Mutating a nanobody against a TetR-like protein

The target was the TetR-like C-terminal domain-containing protein from Streptococcus agalactiae.

Target sequence: LYEEVILKEMLSYMYTNKEIIKSFVCFFPNIYNIIKDYIKGMIIHSDIPDLEKQLETAYQIPYSFALDIYISTIESIILNWIDNDFTEEPEEIAKYITSVVRI

Starting nanobody, numbered sequentially along the chain: QVQLVESGGRLVQTGGSLRLSCAASGDTAGLKSMGWFRQAPGKEREFVAAIRLKFGSTYYADSVAGRFTISRDNAKNTVALQMNSLKPEDTAIYYCAAMDLRSYSNPRVYWGQGTQVTVSS

This is the structural model for those sequences.
């Protein structure tokens, strides 16, 4: 529930700014690090309750490893979305994320 | 490696038109965008136009919007820059650029050797 709210907020923000993002990814390679930092920040500073416990329960490994996998999976899906010029609606991307990242 | 070769730069009069072309060769499978930058004497290289290769979205610097058109031929890995209503301030060396994104952690920009465009009064 809270994960879904945070994902929708993050994806909608990126979608609203998709033309700016698409123009910068043409020739400004540092933009990818900025995008990754944004994704990580949204997740880490979210109000997802007991995120540490949820991740350790879902992945059965310590939090630092589980968090890396969680963030990296979300990053991979979003970077692919950007690479395909934001063709999918944000709701569809959120569905892809929740289908493969279970907490 | 990717190699970029520009062509079409020459002397034209103010108000004239010119078409630049850029062909990409080599290991081009990772290219996601191509475009043009320019550099006038004593100035920094500046963005002119870009195209996203897969879906064809285009982006232009404000100074050229409405006058220049970037287009692509993905089958030939080429892009073209149609330059209309040329002004003396468009005088520069025009560089083709391509962004290779094989790895999100190590994106690479390739540059051509440049082609001179001179717009006379």
């Amino acid at each position: 529930l809270y994960e879904e709210v945070i994902l929708k907020e993050m994806l909608s923000y990126m979608y609203t700014n998709k033309e700016i993002i698409k123009s910068f990814v043409c020739f400004f390679p540092n933009i990818y690090n900025i995008i990754k930092d944004y994704i990580k920040g949204m997740i880490i500073h979210s109000d997802i309750p007991d995120l540490e416990k949820q991740l350790e329960t879902a992945y059965q490994i310590p939090y630092s490893f589980a968090l890396d996998i969680y963030i990296s999976t979300i990053e991979s899906i979003i970077l692919n979305w950007i690479d395909n010029d934001f063709t999918e609606e944000p709701e569809e991307i959120a569905k892809y994320i929740t289908s493969v990242v279970r907490i | 490696q990717v190699q970029l070769v520009e062509s079409g730069g020459r002397l034209v009069q103010t108000g004239g038109s010119l078409r630049l072309s850029c062909a990409a060769s080599g290991d081009t499978a990772g290219l996601k965008s191509m475009g043009w930058f320019r550099q006038a004497p004593g100035k920094e290289r500046e963005f002119v136009a870009a195209i996203r290769l897969k879906f064809g979205s285009t982006y232009y610097a404000d100074s050229v919007a409405g006058r220049f058109t970037i287009s692509r031929d993905n089958a030939k890995n080429t892009v073209a820059l149609q330059m209309n209503s040329l002004k003396p301030e468009d005088t520069a060396i025009y560089y083709c650029a391509a962004m290779d994104l094989r790895s999100y952690s190590n994106p690479r920009v390739y540059w051509g050797q440049g082609t001179q465009v001179t717009v006379s009064s």

Every structure and outcome described here was computed from models of the interface, and none was measured.

Mutant 1. With R52G, Y104T and S105D, the modelled interaction got much weaker, and the nanobody could not be placed reliably. In the starting parent sequence, Arg52 of CDR2 formed a salt bridge with target Asp85, while Tyr104 of CDR3 lay against target Tyr32 and Leu79. Ser105 only grazed the target. Shortening both large side chains probably removed too much support.

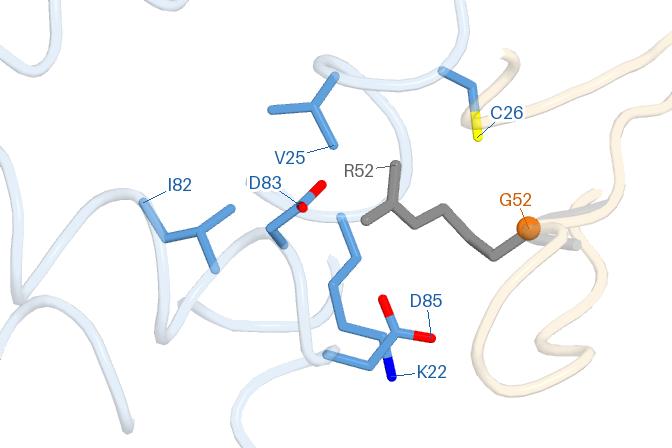
R52G overlaid on the parent's pose near target Cys26, Ile82 and Asp85, with the old side chain gray, the new one orange and target residues blue. Here and below, any dashes link polar atoms that lie close in one sampled model; a bond that most other predictions lack is treated as absent in the text.

Mutant 2. M99L and N106D together underperformed in silico and gave no dependable pose. Met99 in CDR3 had covered target Cys26, Phe27 and Pro29, whereas its neighbor Asn106 had no lasting contact. Branched leucine may fit that hydrophobic patch less well than flexible methionine, although the added charge could also have mattered.

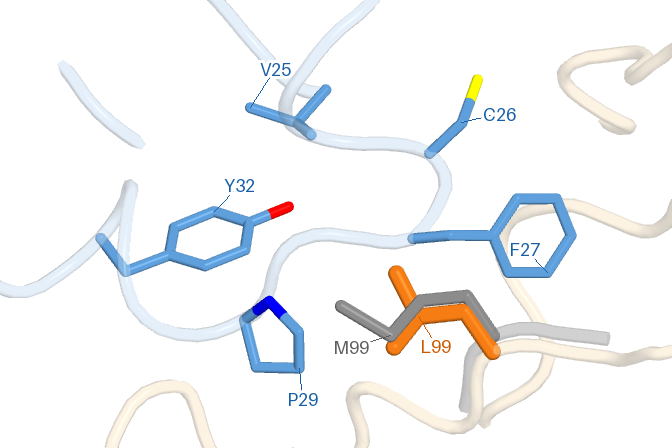
M99L beside target Cys26, Phe27 and Pro29.

Mutant 3. R52L with F55Y fell far below the parent sequence in silico, leaving the binding mode uncertain. Leucine could not reproduce the salt bridge from Arg52 to target Asp85. Tyrosine added a hydroxyl to Phe55, the CDR2 ring that had rested on target Asn84 and Asp85, with unknown effect.

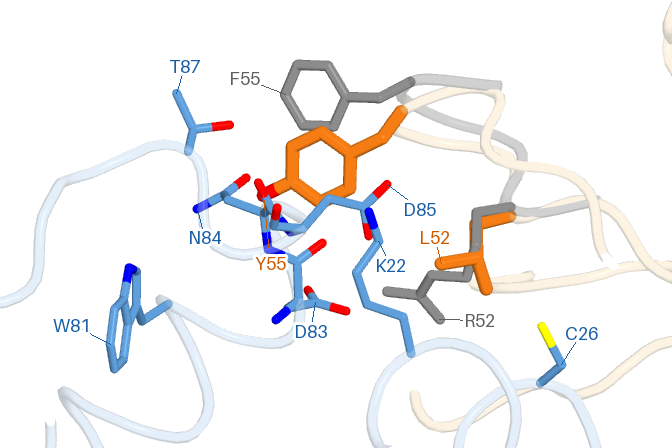
R52L and F55Y overlaid on the parent's pose near target Asp83, Asn84 and Asp85.

Mutant 4. L101M, Y104H and P107Y, all in CDR3, outperformed the starting design in silico. Met101 kept leucine's contact with target Tyr32, and Tyr107 kept proline's with target Pro29. His104 still touched target Tyr32 and Leu79, but exchanged tyrosine's hydrogen bond to the Leu79 backbone for one to target Asp83. A compact polar ring plausibly suits this junction of hydrophobic and acidic surface, though its contribution was not isolated. This became the parent sequence.

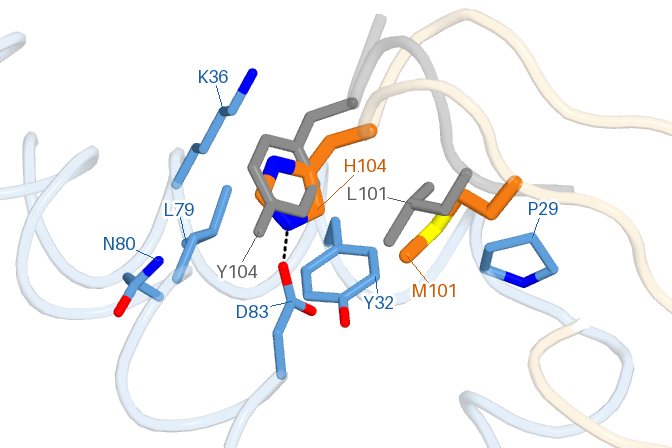
Y104H and L101M near target Tyr32, Leu79 and Asp83.

Mutant 5. The combination of M101R, H104Y and R108K made the modelled interaction weaker. Arg101 stayed against target Tyr32 and gained a salt bridge to target Asp83. However, Tyr104 touched target Glu75 and Leu79, giving up histidine's contacts with Tyr32 and Asp83, and the nanobody's framework residue Phe47 left target Phe27. Its position 108 had no steady partner either way. The new salt bridge apparently did not repay those losses.

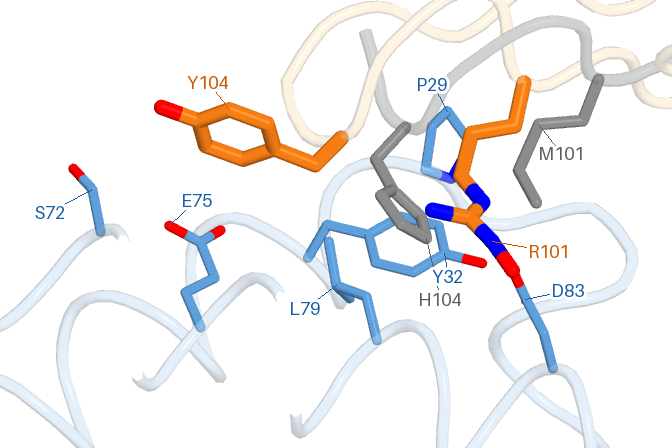
H104Y and M101R among target Tyr32, Glu75, Leu79 and Asp83.

Mutant 6. F55L plus Y107V underperformed by a wide margin in silico. Leu55 retained target Asp85 but lost Asn84, while Val107 still reached target Pro29. The nanobody's Ser57 gained a hydrogen bond to target Lys22, but Arg52 lost its bond to the target Ile82 backbone and Phe47 slipped off target Phe27. Replacing both rings with smaller side chains seemed to disturb the wider fit.

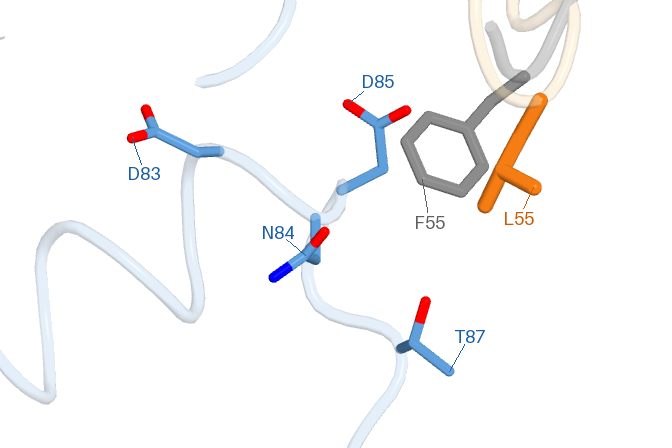
F55L beside target Asn84 and Asp85.

Mutant 7. After S33M, S57L and H104L, the modelled interaction was far weaker, with no trustworthy placement. Ser33 in CDR1 had hydrogen-bonded to the backbone of target Cys26, and His104 to target Asp83, while Ser57 had only brushed the target. Hydrophobic replacements could not supply those bonds, and methionine may also have crowded Cys26.

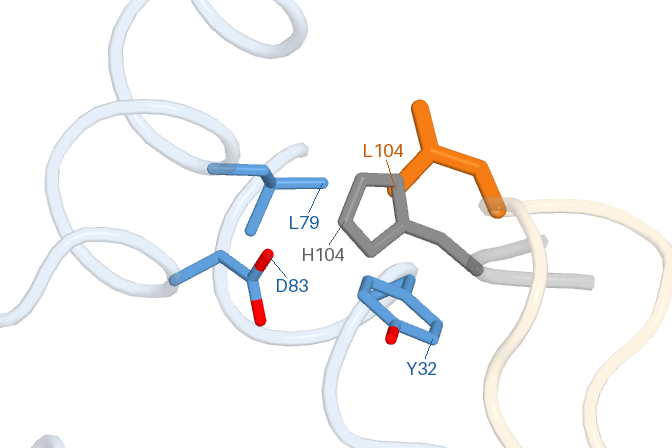
H104L near target Tyr32, Leu79 and Asp83.

Mutant 8. A97Q and Y107N left the modelled interaction much weaker. Ala97, at the base of CDR3, had touched target Phe27, but glutamine lost that contact and merely skimmed target Cys26. Asn107 stayed on target Pro29 and added hydrogen bonds to its backbone. Despite other new CDR3 contacts, the nanobody's Ser33 lost its bond to Cys26, Met99 left Cys26, and Ala50 left Phe27. A longer polar residue may have disrupted this hydrophobic center.

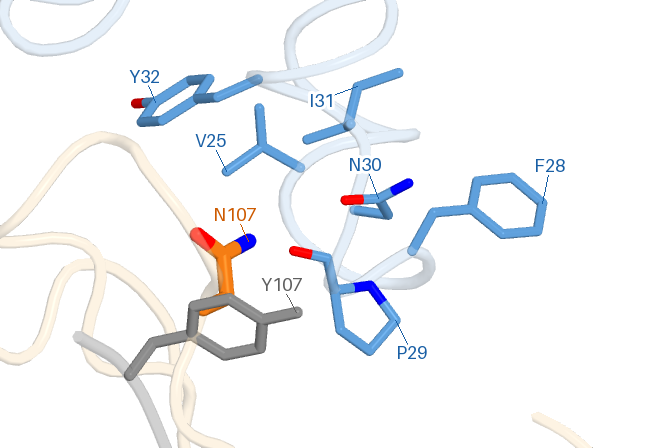
Y107N near target Pro29, Asn30 and Tyr32.

Mutant 9. M99L, H104Y and Y107P strongly underperformed the parent sequence in silico. Leu99 preserved methionine's partners, and Pro107 still met target Pro29. Tyr104, however, kept only target Tyr32, losing Leu79 and the Asp83 hydrogen bond, and nanobody Phe47 again parted from target Phe27. Contacts alone did not implicate leucine here; the clearer loss was at position 104.

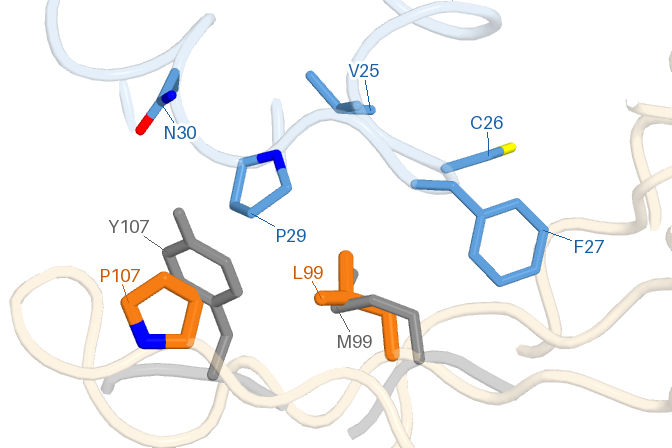
M99L and Y107P near target Cys26, Phe27 and Pro29.

Mutant 10. With G30Y and Y107W, the modelled interaction got stronger. Trp107 covered target Pro29, as tyrosine had, and extended to target Asn30. In CDR2, Arg52 settled against target Asp85 and Ser57 hydrogen-bonded to target Lys22. The broader indole ring was a plausible source of the gain, but an indirect effect of Tyr30 in CDR1 remained possible, though it made no steady target contact. Both mutations were carried into the new parent sequence.

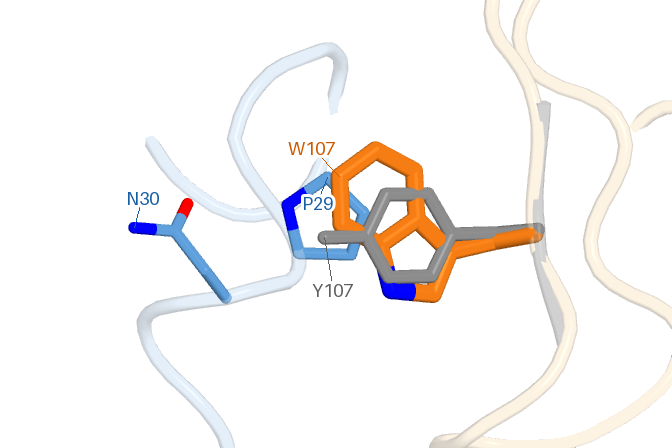
Y107W beside target Pro29 and Asn30.

Mutant 11. M99Y, H104Y and W107R gave a far weaker modelled interaction and no convincing pose. The mutations put a rigid ring where Met99 had fitted over target Cys26, Phe27 and Pro29, removed the histidine bonded to target Asp83, and exchanged the indole over Pro29 for a charged chain. Any of these could have contributed.

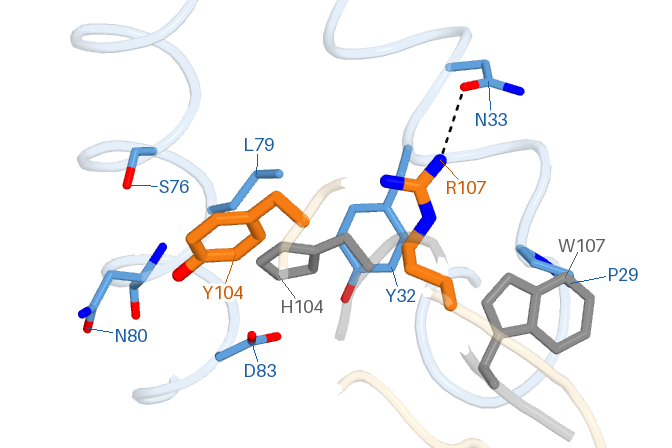
H104Y and W107R near target Pro29, Tyr32, Leu79 and Asp83.

Mutant 12. K54G, Y59W and A98V together underperformed badly in silico. In CDR2, Gly54 lost lysine's hydrogen bond to target Asn84. Trp59 still lay along target Lys22, Ser23 and Cys26, but lost tyrosine's hydrogen bond to target Glu19. Val98, like alanine, hardly reached target Phe27, and nanobody Phe47 and Arg52 both shed contacts. Extra bulk apparently could not substitute for well-placed polar groups.

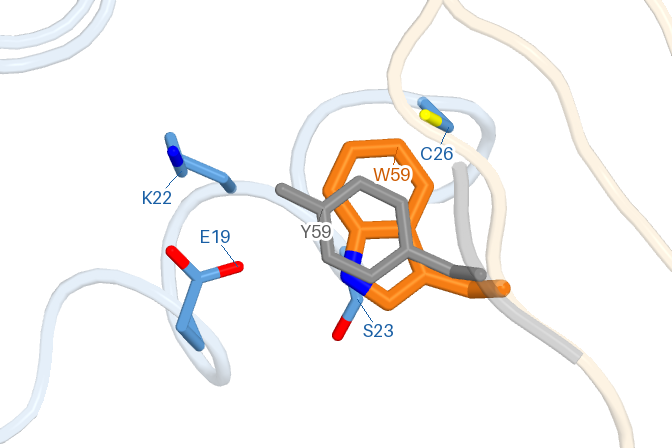
Y59W near target Glu19, Lys22, Ser23 and Cys26.

Mutant 13. With M99Y and H104Y, the modelled interaction again got much weaker, and its geometry was unresolved. This was mutant 11 with Trp107 retained, so losing tryptophan was not necessary for that decline. Because Tyr104 had allowed a pose in other designs, crowding by Tyr99 near target Cys26 and Phe27 was a reasonable suspect.

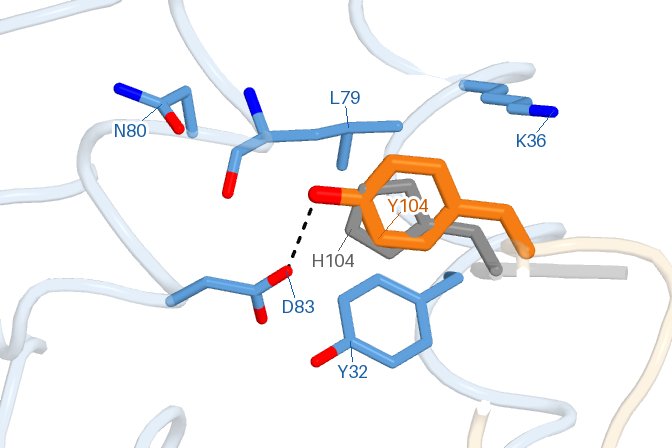
H104Y near target Tyr32, Leu79 and Asp83.

Mutant 14. M99L paired with W107P fell well short of the parent sequence in silico, a large drop. This time Leu99 retained only target Pro29, losing Cys26 and Phe27, and Pro107 also touched Pro29 without reaching target Asn30. Nanobody Phe47 and Val109 both came off target Phe27, suggesting that the hydrophobic center had loosened.

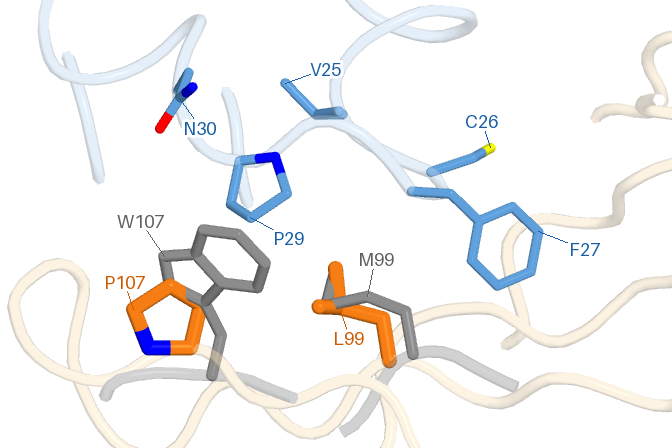
M99L and W107P near target Cys26, Phe27, Pro29 and Asn30.

Mutant 15. S33T and R52E greatly weakened the modelled interaction, and no reliable complex emerged. Arg52 had bonded to target Asp85 and the Asp83 backbone, so glutamate probably turned attraction into repulsion. Thr33 kept a hydroxyl but added a methyl beside target Cys26, whose effect could not be separated.

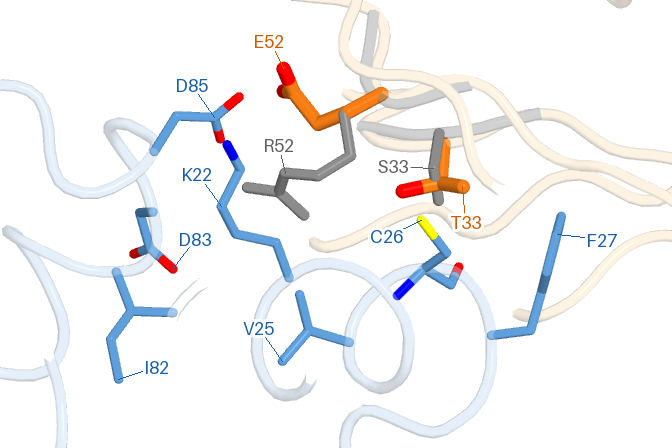
R52E and S33T overlaid on the parent's pose near target Cys26, Asp83 and Asp85.

Mutant 16. L31I with F55G underperformed in silico. Position 31 in CDR1 had no steady contact before or after. Gly55 lost target Asn84 and scarcely reached target Asp85, while nanobody Arg52 lost its bond to the target Asp83 backbone and Phe47 left target Phe27. The Phe55 ring may therefore help to position the neighboring arginine as well as covering the target.

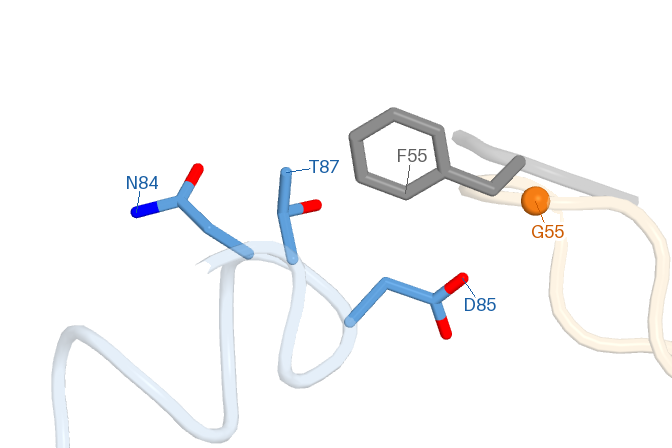
F55G beside target Asn84, Asp85 and Thr87.

Mutant 17. For R52S, F55R and Y59R, the modelled interaction was much weaker and the placement uncertain. CDR2 gave up the arginine paired with target Asp85, the ring over target Asn84, and the tyrosine bonded to target Glu19. New arginines near those acidic residues did not compensate, suggesting that geometry mattered as well as charge.

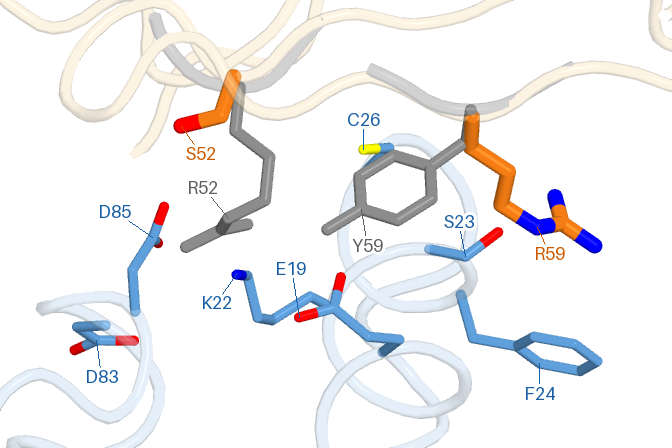
Y59R and R52S overlaid on the parent's pose near target Glu19, Lys22, Cys26 and Asp85.

Mutant 18. S33A, F55S and W107G underperformed severely in silico, without a credible pose. They removed the hydroxyl bonded to target Cys26 and the rings covering target Asn84 and Pro29. Trimming all three CDRs at once probably left too little complementary surface.

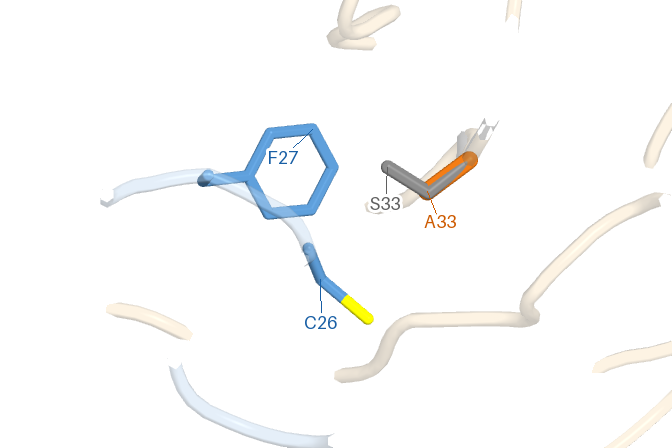
S33A beside target Cys26 and Phe27.

Mutant 19. R52Q, F55H and H104W made the modelled interaction far weaker. Gln52 lost the salt bridge and only grazed target Asp83 and Asp85. His55 kept phenylalanine's contacts and added a bond to the Asp83 backbone, while Trp104 retained target Tyr32 and Leu79 but lost Asp83. Nanobody Lys32 gained a salt bridge to Asp83 and Ser57 switched from target Lys22 to Asp85, but Tyr59 lost its bond to target Glu19. The rearranged polar network seemed a poor substitute.

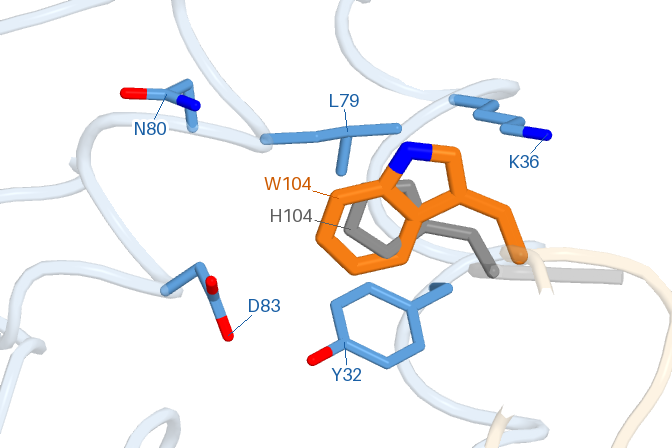
H104W near target Tyr32, Leu79 and Asp83.

The best design was mutant 10, which carried G30Y, L101M, Y104H and P107W relative to the start. It far outperformed the starting nanobody in silico, although confidence in its predicted interface was only moderate.

Final sequence: QVQLVESGGRLVQTGGSLRLSCAASGDTAYLKSMGWFRQAPGKEREFVAAIRLKFGSTYYADSVAGRFTISRDNAKNTVALQMNSLKPEDTAIYYCAAMDMRSHSNWRVYWGQGTQVTVSS

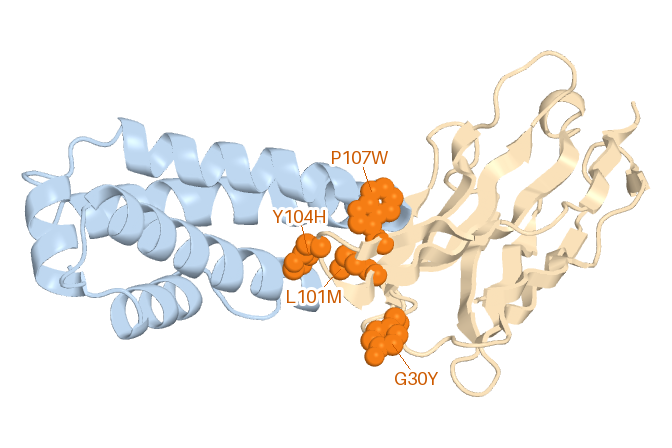
The whole final complex, with the target pale blue, the nanobody pale orange and side chains that differ from the start shown as orange spheres.

Because mutations always came in groups, preferences at individual positions remained inferences. The predictions favored a close hydrophobic fit around target Cys26, Phe27 and Pro29, supplied by the nanobody's Phe37, Phe47, Ala50, Ala97, Met99 and Val109, with little Ser33 bonding to the Cys26 backbone. Beside this center, they favored a broad aromatic residue at nanobody position 107 over target Pro29 and Asn30, and methionine at 101 against target Tyr32.

On the polar edges, the predictions favored nanobody Arg52 paired with target Asp85, His104 bonded to target Asp83, and Tyr59 bonded to target Glu19. They also favored Lys54 and Phe55 at target Asn84, and Ser57 at target Lys22. The changes to avoid were replacing Arg52 or Met99, adding bulk at nanobody positions 33 or 97, and shrinking the rings at 55 or 107. New salt bridges or hydrogen bonds did not rescue designs that lost established contacts, and separation of nanobody Phe47 from target Phe27 repeatedly accompanied weaker predicted binding.